# Editing a nanobody against the phosphocarrier protein NPr

The target is the phosphocarrier protein NPr, or a domain of it: MSESRRTCTIVNQRGLHARASAKFVNAVSVLPDGCSVRVAKDGNEAVGGSILGLMMLGAAKGDSVEIIVAGDETGTVLDRLCAMIDDGFGED

The starting binder is a nanobody (VHH): QLQLVESGGGLVQAGGSMRLSCAASGTASIDIMGWHRQAPGKQRELVAKIFIDWARYDDSVKGRFTISRDNTKNTVYLQMNSLKVEDTAVYYCAATTDDLPLREYWGQGTQVTVSS

A model of the two together, with the target as the first chain:
Amino acid sequence: MSESRRTCTIVNQRGLHARASAKFVNAVSVLPDGCSVRVAKDGNEAVGGSILGLMMLGAAKGDSVEIIVAGDETGTVLDRLCAMIDDGFGED
Amino acid sequence: QLQLVESGGGLVQAGGSMRLSCAASGTASIDIMGWHRQAPGKQRELVAKIFIDWARYDDSVKGRFTISRDNTKNTVYLQMNSLKVEDTAVYYCAATTDDLPLREYWGQGTQVTVSS
């Protein structure tokens, strides 16, 4: 089972707060059953399906997070998840 | 809150096509829209769901069904081609918002009957 990683920068004003974390979890919920997602910041890691875990990372505007995808189609999954982050979760 | 209204169900012959529609109304921002179905005596099962333009399908409908979404109208569609008797079920529209706590909202369901 392979694992791919990509670093993304938080660009929305409120960072990875409750609404942004919910959108990320919703995106993860439509991924293939063979994929798992984790998000890392500063040596801490959260499961991609955990809103509380994602919020606890404390990622703010300007911070870097690492998106870690294991399983099938990791490149496509990374492209999609990082695009959402690059778009600021649809927020300012 | 969120209301979902399905339309487009009915009777169709095997091998035929049918298109379901589901319109959402309300103030909530909708992340996921999708379709589930429940055949007599069976549990409700996922058919397809879509986040923005990223679609996932149950294996039983891949290549025959297409989910699409008009985000400006909060409307999801299910184009069903090459229908089989096994596709007979009540089809339910579902949606998930980005409001916490996360929950699925459900429509009333629409009957699809495929006759041989």

The site is largely helical. On the target, basic R19 and K23 lead to polar N26, while V30, L31 and M84 offer a nonpolar surface near charged D33 and R80. The binder's CDR1 meets target K23, N26 and V30, its CDR2 covers the surface around target V30, and its CDR3 reaches from target N26 to R19, A18 and I51. Numbering is sequential along each chain and follows no antibody scheme.

All structures and effects on binding described here are computed, and none is measured. Each candidate carries edits chosen by a script and is compared with the incumbent, the best design so far, from which it is made.

## 1. S29N + L102V

S29N + L102V is predicted to bind far worse than the starting design. Binder S29 only grazes target R19 and K23, whereas binder L102 rests against target I51. The shorter valine may fail to reach that surface, but the candidate has no reliable modelled placement to confirm this. The starting design remains the incumbent.

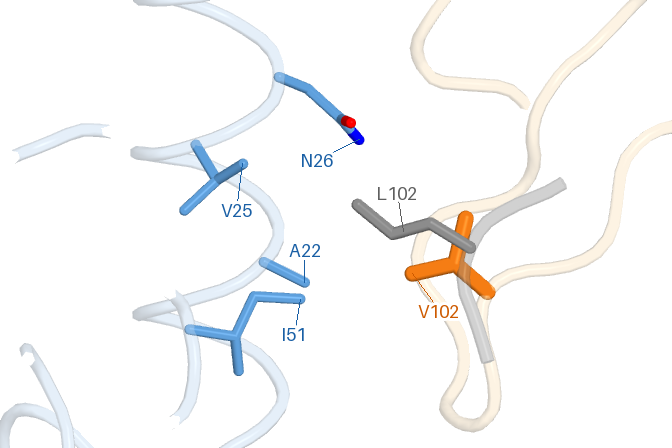
Binder edit L102V is shown near target A22, V25, N26 and I51, with the old side chain gray, the new one orange and target residues blue. The close-ups each come from a single predicted structure, whose polar contacts are dashed; a bond that most other predictions lack is treated as absent in the text.

## 2. W54S + D98F

Predicted affinity is much lower with W54S + D98F, and the pair is dropped. In the incumbent, W54 covers target V30, L31, V77 and R80, and binder D98 forms salt bridges with target R19 and K23. The candidate cannot be positioned with confidence. Removing a broad ring from CDR2 and placing a bulky one beside basic residues could each be costly.

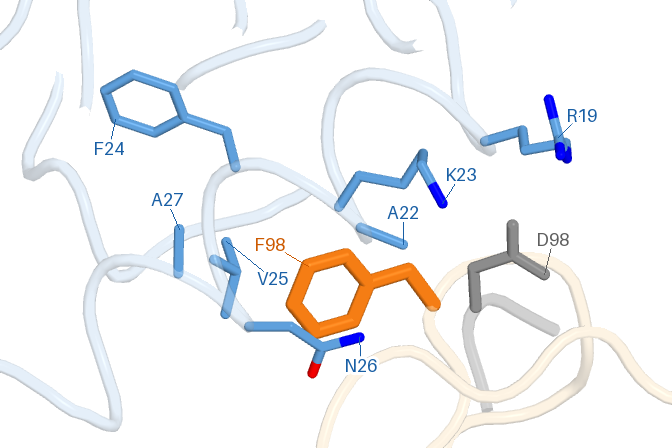
Binder edit D98F, laid onto the incumbent's pose, appears beside target R19, K23 and N26.

## 3. D31H + L102N

D31H + L102N is expected to reduce affinity, so the incumbent stands. Binder D31 pairs with target K23 and hydrogen-bonds to target N26. Histidine changes both its charge and its shape, while asparagine at binder position 102 offers a polar amide to nonpolar target I51. Either mismatch is plausible, although the new binding geometry is uncertain.

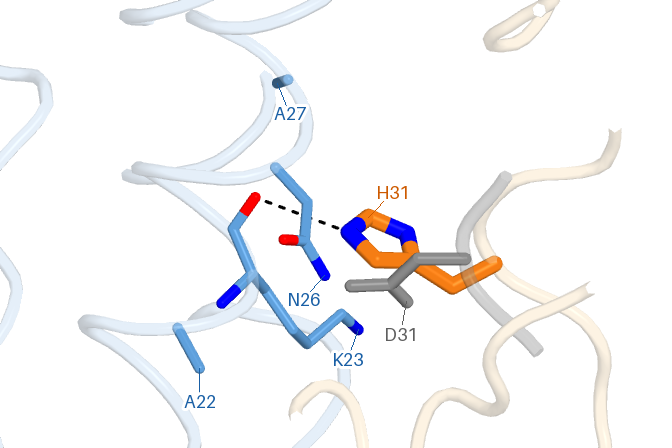
Binder edit D31H is drawn with target A22, K23, N26 and A27.

## 4. I32N + R56K

The candidate I32N + R56K is predicted to bind much worse and is set aside. Binder I32 lies against target N26 and V30, and binder R56 makes a salt bridge with target D33. No dependable complex emerges. Asparagine presumably weakens the nonpolar packing, and lysine, though still positive, lacks arginine's reach and flat hydrogen-bonding group.

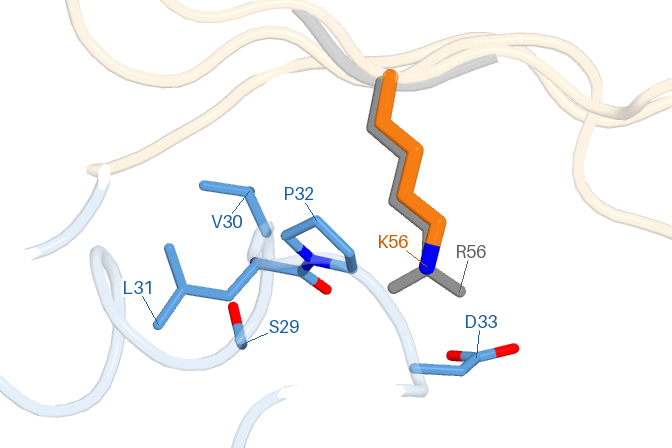
Binder edit R56K is superimposed on the incumbent's pose near target V30, L31 and D33.

## 5. F51R + T97V

With F51R + T97V, predicted affinity is far lower, and neither edit is kept. Binder F51 sits across target N26, A27, V30 and M84, a largely nonpolar patch where a charge would probably be hard to bury. Binder T97 bonds to target N26 through its backbone, which valine could in principle also do. The candidate's placement is too doubtful to check either idea.

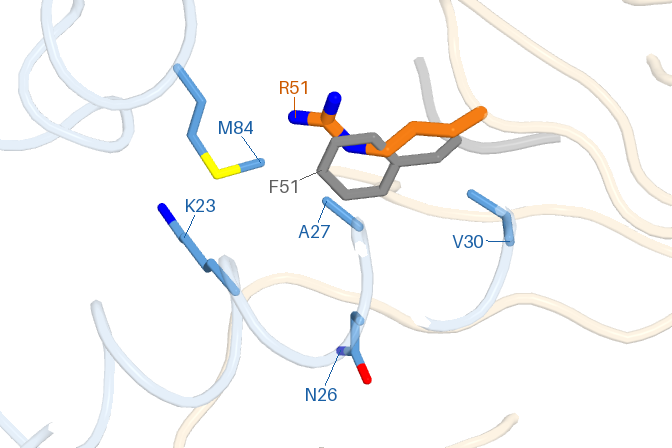
Binder edit F51R is shown among target N26, A27, V30 and M84.

## 6. T96I + D98N

T96I + D98N is expected to enhance affinity and becomes the incumbent. Binder position 96, in CDR3, only brushes target N26 before and after. Binder N98 still lies against target R19 but gives up the aspartate's salt bridges to target R19 and K23. Meanwhile, target K23 loses its pairing with binder D31 and comes against binder F51. Charge pairing here may therefore be worth less than it appears, perhaps because exposed charges are already well solvated. The gain cannot be assigned to either edit alone.

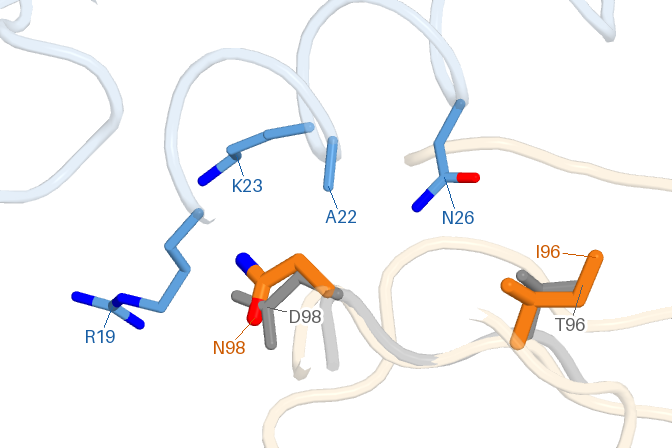
Binder edits T96I + D98N appear with target R19, A22, K23 and N26.

## 7. D31E + I96H

D31E + I96H has much lower predicted affinity than the new incumbent and is discarded. Binder D31 touches target K23 and hydrogen-bonds to target N26, an arrangement that a longer glutamate might disturb. Binder I96 has little contact with the target, so any effect of histidine may act through the shape of CDR3. The candidate's own contacts are unresolved.

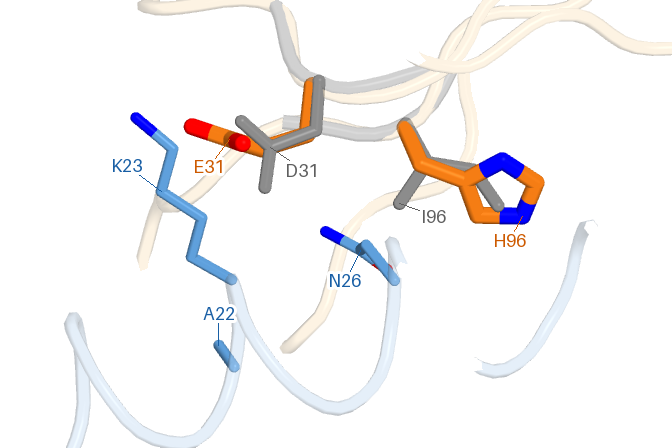
Binder edits D31E + I96H are overlaid on the incumbent's pose beside target A22, K23 and N26.

## 8. S29D + L100F

Predicted affinity is higher with S29D + L100F, and both edits are carried forward. In CDR3, F100 retains the leucine's contacts with target A18 and I51 and extends to target L52, suggesting that the ring covers this hydrophobic patch more fully. In CDR1, D29 lightly touches target R19, where the incumbent's serine has no consistent contact. Electrostatic attraction there could also contribute.

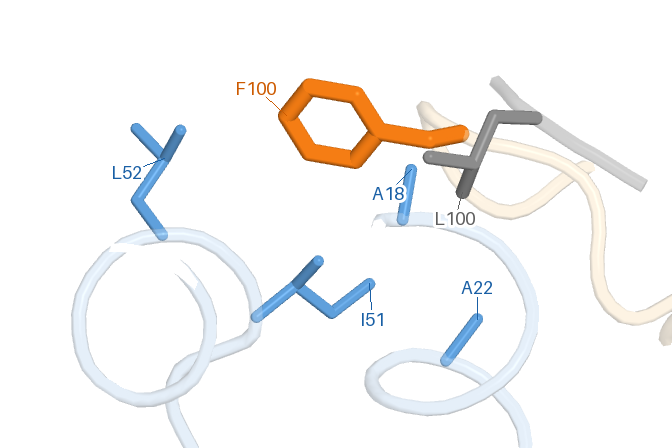
Binder edit L100F is drawn against target A18, A22, I51 and L52.

## 9. I96V + L102I

I96V + L102I is predicted to bind far worse, leaving the incumbent in place. Binder position 96 still skims target N26, and binder I102 meets target A22 and I51 just as leucine does. Elsewhere, binder R56 loses a hydrogen bond to the backbone of target S29. These small differences do not readily explain so large a decline.

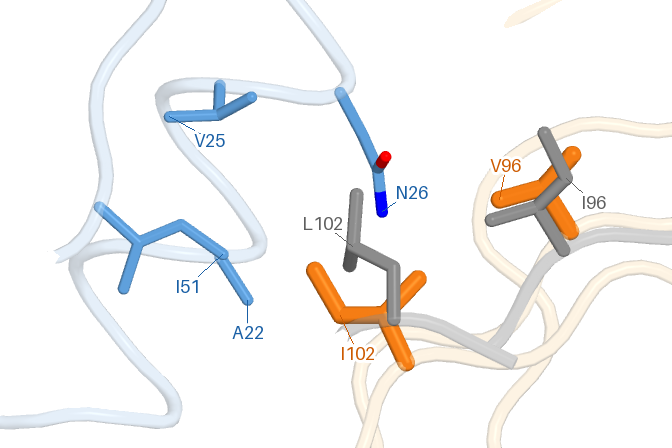
Binder edits I96V + L102I are shown with target A22, V25, N26 and I51.

## 10. D31L + F51Y

D31L + F51Y is expected to reduce affinity sharply and is not retained. In this incumbent, D31 again pairs with target K23 while bonding to target N26, and a leucine side chain can do neither. Tyrosine adds a hydroxyl to the binder ring that contacts target K23, N26, A27, V30 and M84, where it might lack room or a partner. Without a trustworthy structure, both explanations remain inferences.

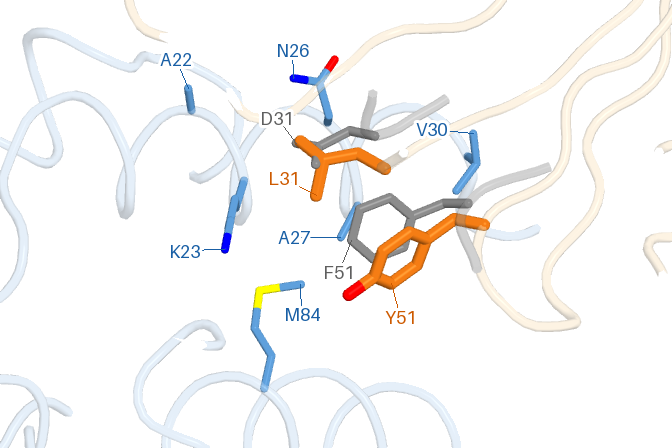
Binder edits D31L + F51Y appear near target K23, N26, A27, V30 and M84.

## 11. D31S + I32V

The candidate D31S + I32V is predicted to bind better and takes over as the incumbent. Binder S31 keeps the hydrogen bond to target N26 but releases target K23, and binder V32 preserves the packing against target N26 and V30.

The contacts of CDR3 shift as well. Binder N98 leaves target R19, settles against target K23, and hydrogen-bonds to that residue's backbone and to target N26. Binder F100 loses touch with target A18. The smaller CDR1 side chains may together let binder N98 sit more closely against the helix.

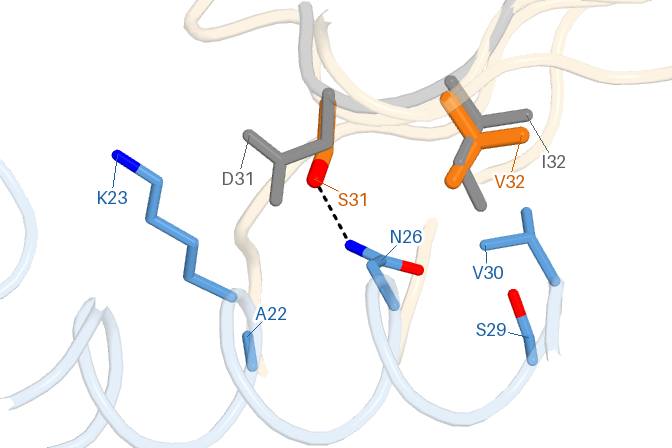
Binder edits D31S + I32V are drawn beside target K23, N26, S29 and V30.

## 12. N98S + L102I

For N98S + L102I, predicted affinity is much lower, and the incumbent is unchanged. Serine may be too short to reproduce the bonds from binder N98 to target N26 and the K23 backbone. Isoleucine alters the branching of the binder residue facing target I51, an edit shared with candidate 9. No convincing bound arrangement is available to distinguish these effects.

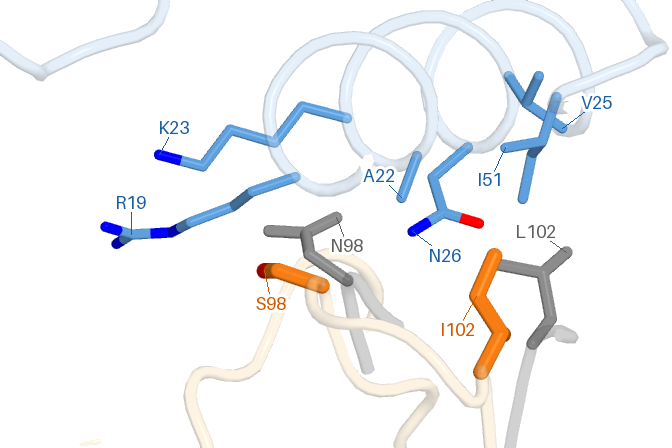
Binder edits N98S + L102I are shown near target A22, K23, N26 and I51.

## 13. K49N + R56K

K49N + R56K is expected to reduce affinity greatly and is rejected. Binder K49 and R56 both lean on target V30 and hydrogen-bond to the target backbone, at S29 and L31 respectively. The arginine also pairs with target D33. Shorter side chains may not span these distances at the end of the helix, though the candidate's position is uncertain.

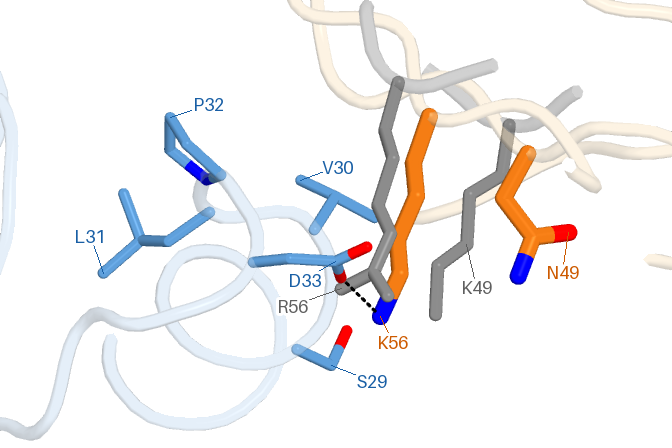
Binder edits K49N + R56K appear alongside target S29, V30, L31 and D33.

## 14. S31D + I52L

S31D + I52L is predicted to bind much worse, so neither edit survives. Restoring binder D31 recovers the salt bridge with target K23 and maintains the bond to target N26, but binder N98 loses its hold on those same residues. Binder position 52 makes no lasting target contact in either form. The aspartate may compete with N98, although an indirect effect of the leucine cannot be excluded.

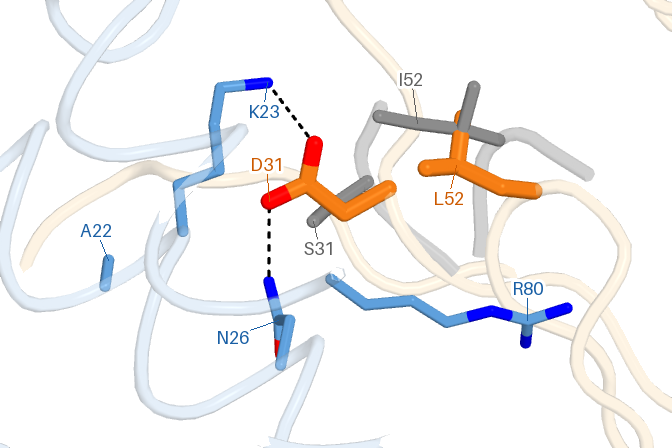
Binder edits S31D + I52L are drawn with target A22, K23, N26 and R80.

## 15. N98D + F100L

Predicted affinity is far lower for N98D + F100L, and these reversions are not adopted. Binder D98 gains a salt bridge with target K23 and still bonds to target N26, but loses the bond to the K23 backbone. This fits the chemistry, since a carboxylate cannot donate a hydrogen bond as an amide does. Binder L100 regains target A18 while giving up target L52. Either exchange could underlie the decline.

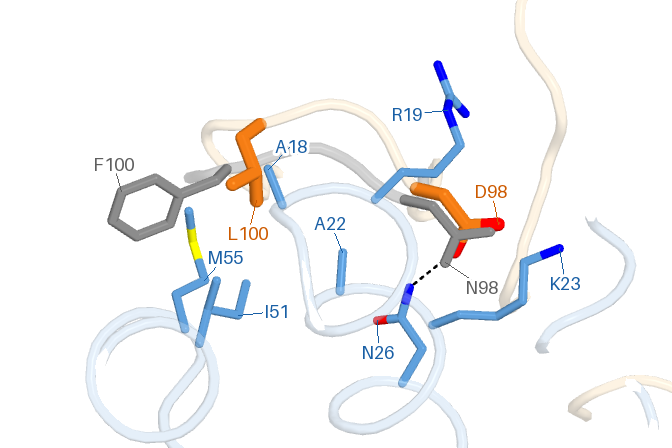
Binder edits N98D + F100L are shown among target A18, K23, N26 and I51.

## 16. W54E + F100W

The pair W54E + F100W is predicted to bind far worse and goes no further. Glutamate replaces the binder ring that covers target V30, L31 and R80, and any attraction to that arginine may not repay the lost packing. Tryptophan might also be too large where binder F100 meets target I51 and L52. The complex is not modelled reliably.

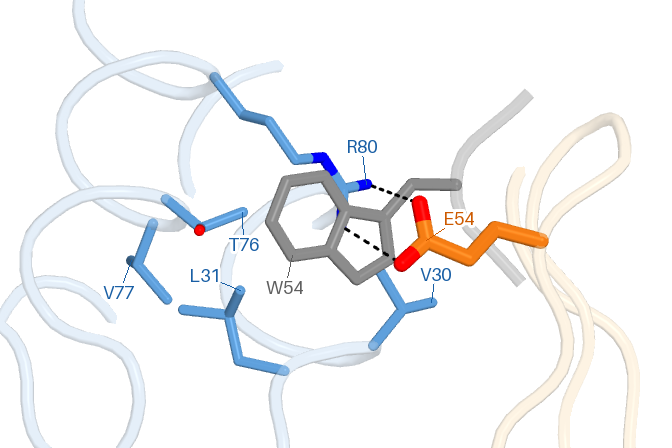
Binder edit W54E appears beside target V30, L31, V77 and R80.

## 17. K49T + W54D

With K49T + W54D, predicted affinity is much lower, and the incumbent holds. Threonine probably cannot reach the backbone of target S29 as binder K49 does, and aspartate offers little to nonpolar target V30 and L31. As with the other small or polar replacements of binder W54, no clear binding mode emerges, although each comes with a second edit.

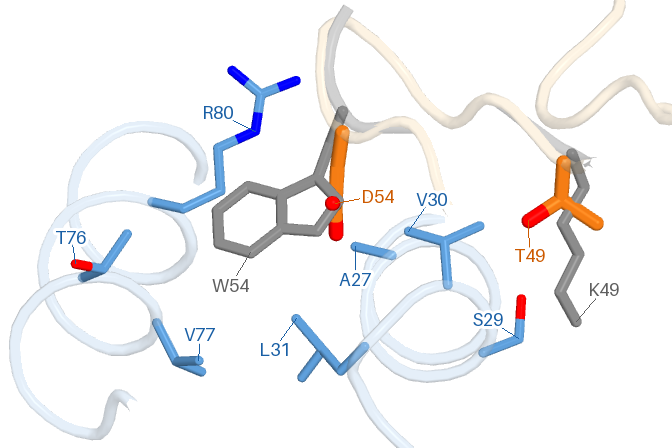
Binder edits K49T + W54D are laid onto the incumbent's pose near target S29, V30, L31 and R80.

## 18. D53G + N98S

D53G + N98S is expected to reduce affinity steeply and is left behind. Binder D53 pairs with target R80 in the starting design but has no persistent contact in the incumbent, so glycine might act by loosening CDR2. Serine again removes the binder amide that engages target K23 and N26. The recurrence casts suspicion on N98S, but the candidate's geometry remains undetermined.

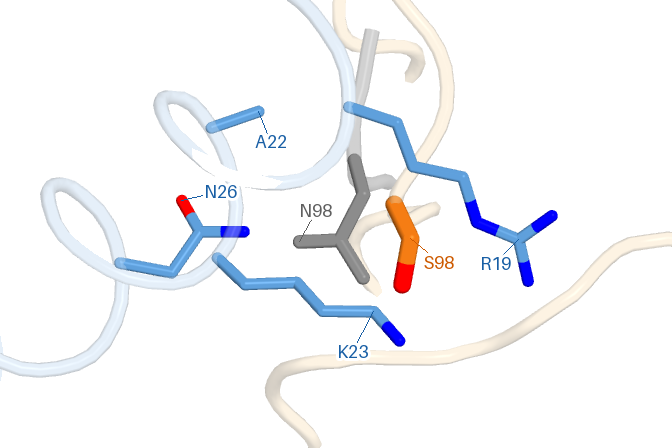
Binder edit N98S is drawn with target R19, A22, K23 and N26.

## 19. S31D + N98D

S31D + N98D is predicted to bind much worse and does not displace the incumbent. Binder D31 pairs with target K23, binder D98 pairs with target R19 and K23, and binder F100 regains target A18. However, position 98 no longer bonds to target N26 or the K23 backbone, and binder F51 loses contact with target K23. Neutral hydrogen bonding and close packing appear to suit this helix better than the restored salt bridges.

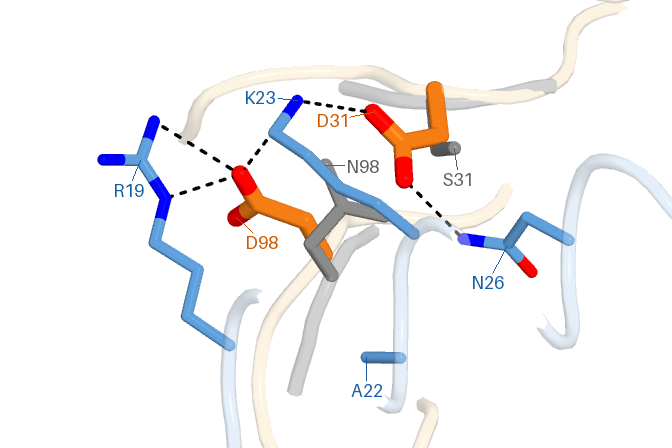
Binder edits S31D + N98D are shown beside target R19, A22, K23 and N26.

## The final design and what the target favors

The best design is candidate 11, which carries S29D + D31S + I32V + T96I + D98N + L100F. Its predicted affinity is far higher than that of the starting design, and its interface is modelled with confidence.

Final sequence: QLQLVESGGGLVQAGGSMRLSCAASGTADISVMGWHRQAPGKQRELVAKIFIDWARYDDSVKGRFTISRDNTKNTVYLQMNSLKVEDTAVYYCAAITNDFPLREYWGQGTQVTVSS

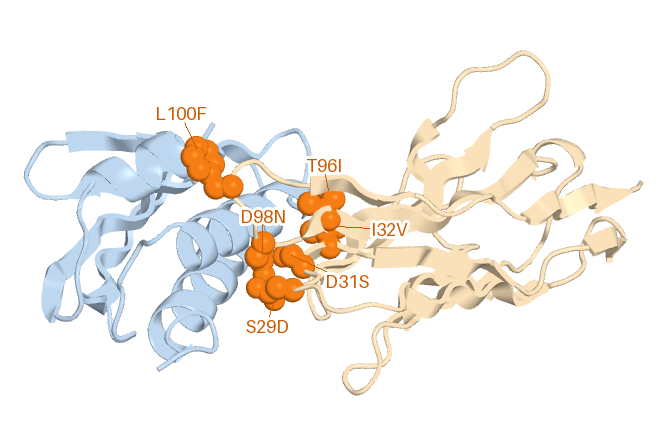
The whole final complex is shown with the target pale blue, the binder pale orange and the side chains that differ from the start as orange spheres.

The predictions favor a binder that surrounds target N26 with neutral hydrogen-bonding groups: a small hydroxyl at binder position 31, the backbone of T97, and an amide at 98 that also reaches the backbone of target K23. Around this polar center they favor hydrophobic cover, with binder V32 and F51 over target V30, binder W54 over target V30, L31 and R80, binder F100 over target I51 and L52, and binder L102 against target I51. Charges fit at the margins, where the long binder side chains K49 and R56 reach the target backbone, R56 pairs with target D33, and binder D29 now forms a salt bridge with target R19.

Because every edit is tested with a partner, preferences at single positions remain inferences. Within that limit, the predictions argue against returning aspartate to binder positions 31 and 98, replacing the rings at 51 and 54 with more polar groups, or shortening the side chains at 49, 56 and 98. They also favor keeping leucine at 102, where even the candidates bearing valine or isoleucine are predicted to bind far worse.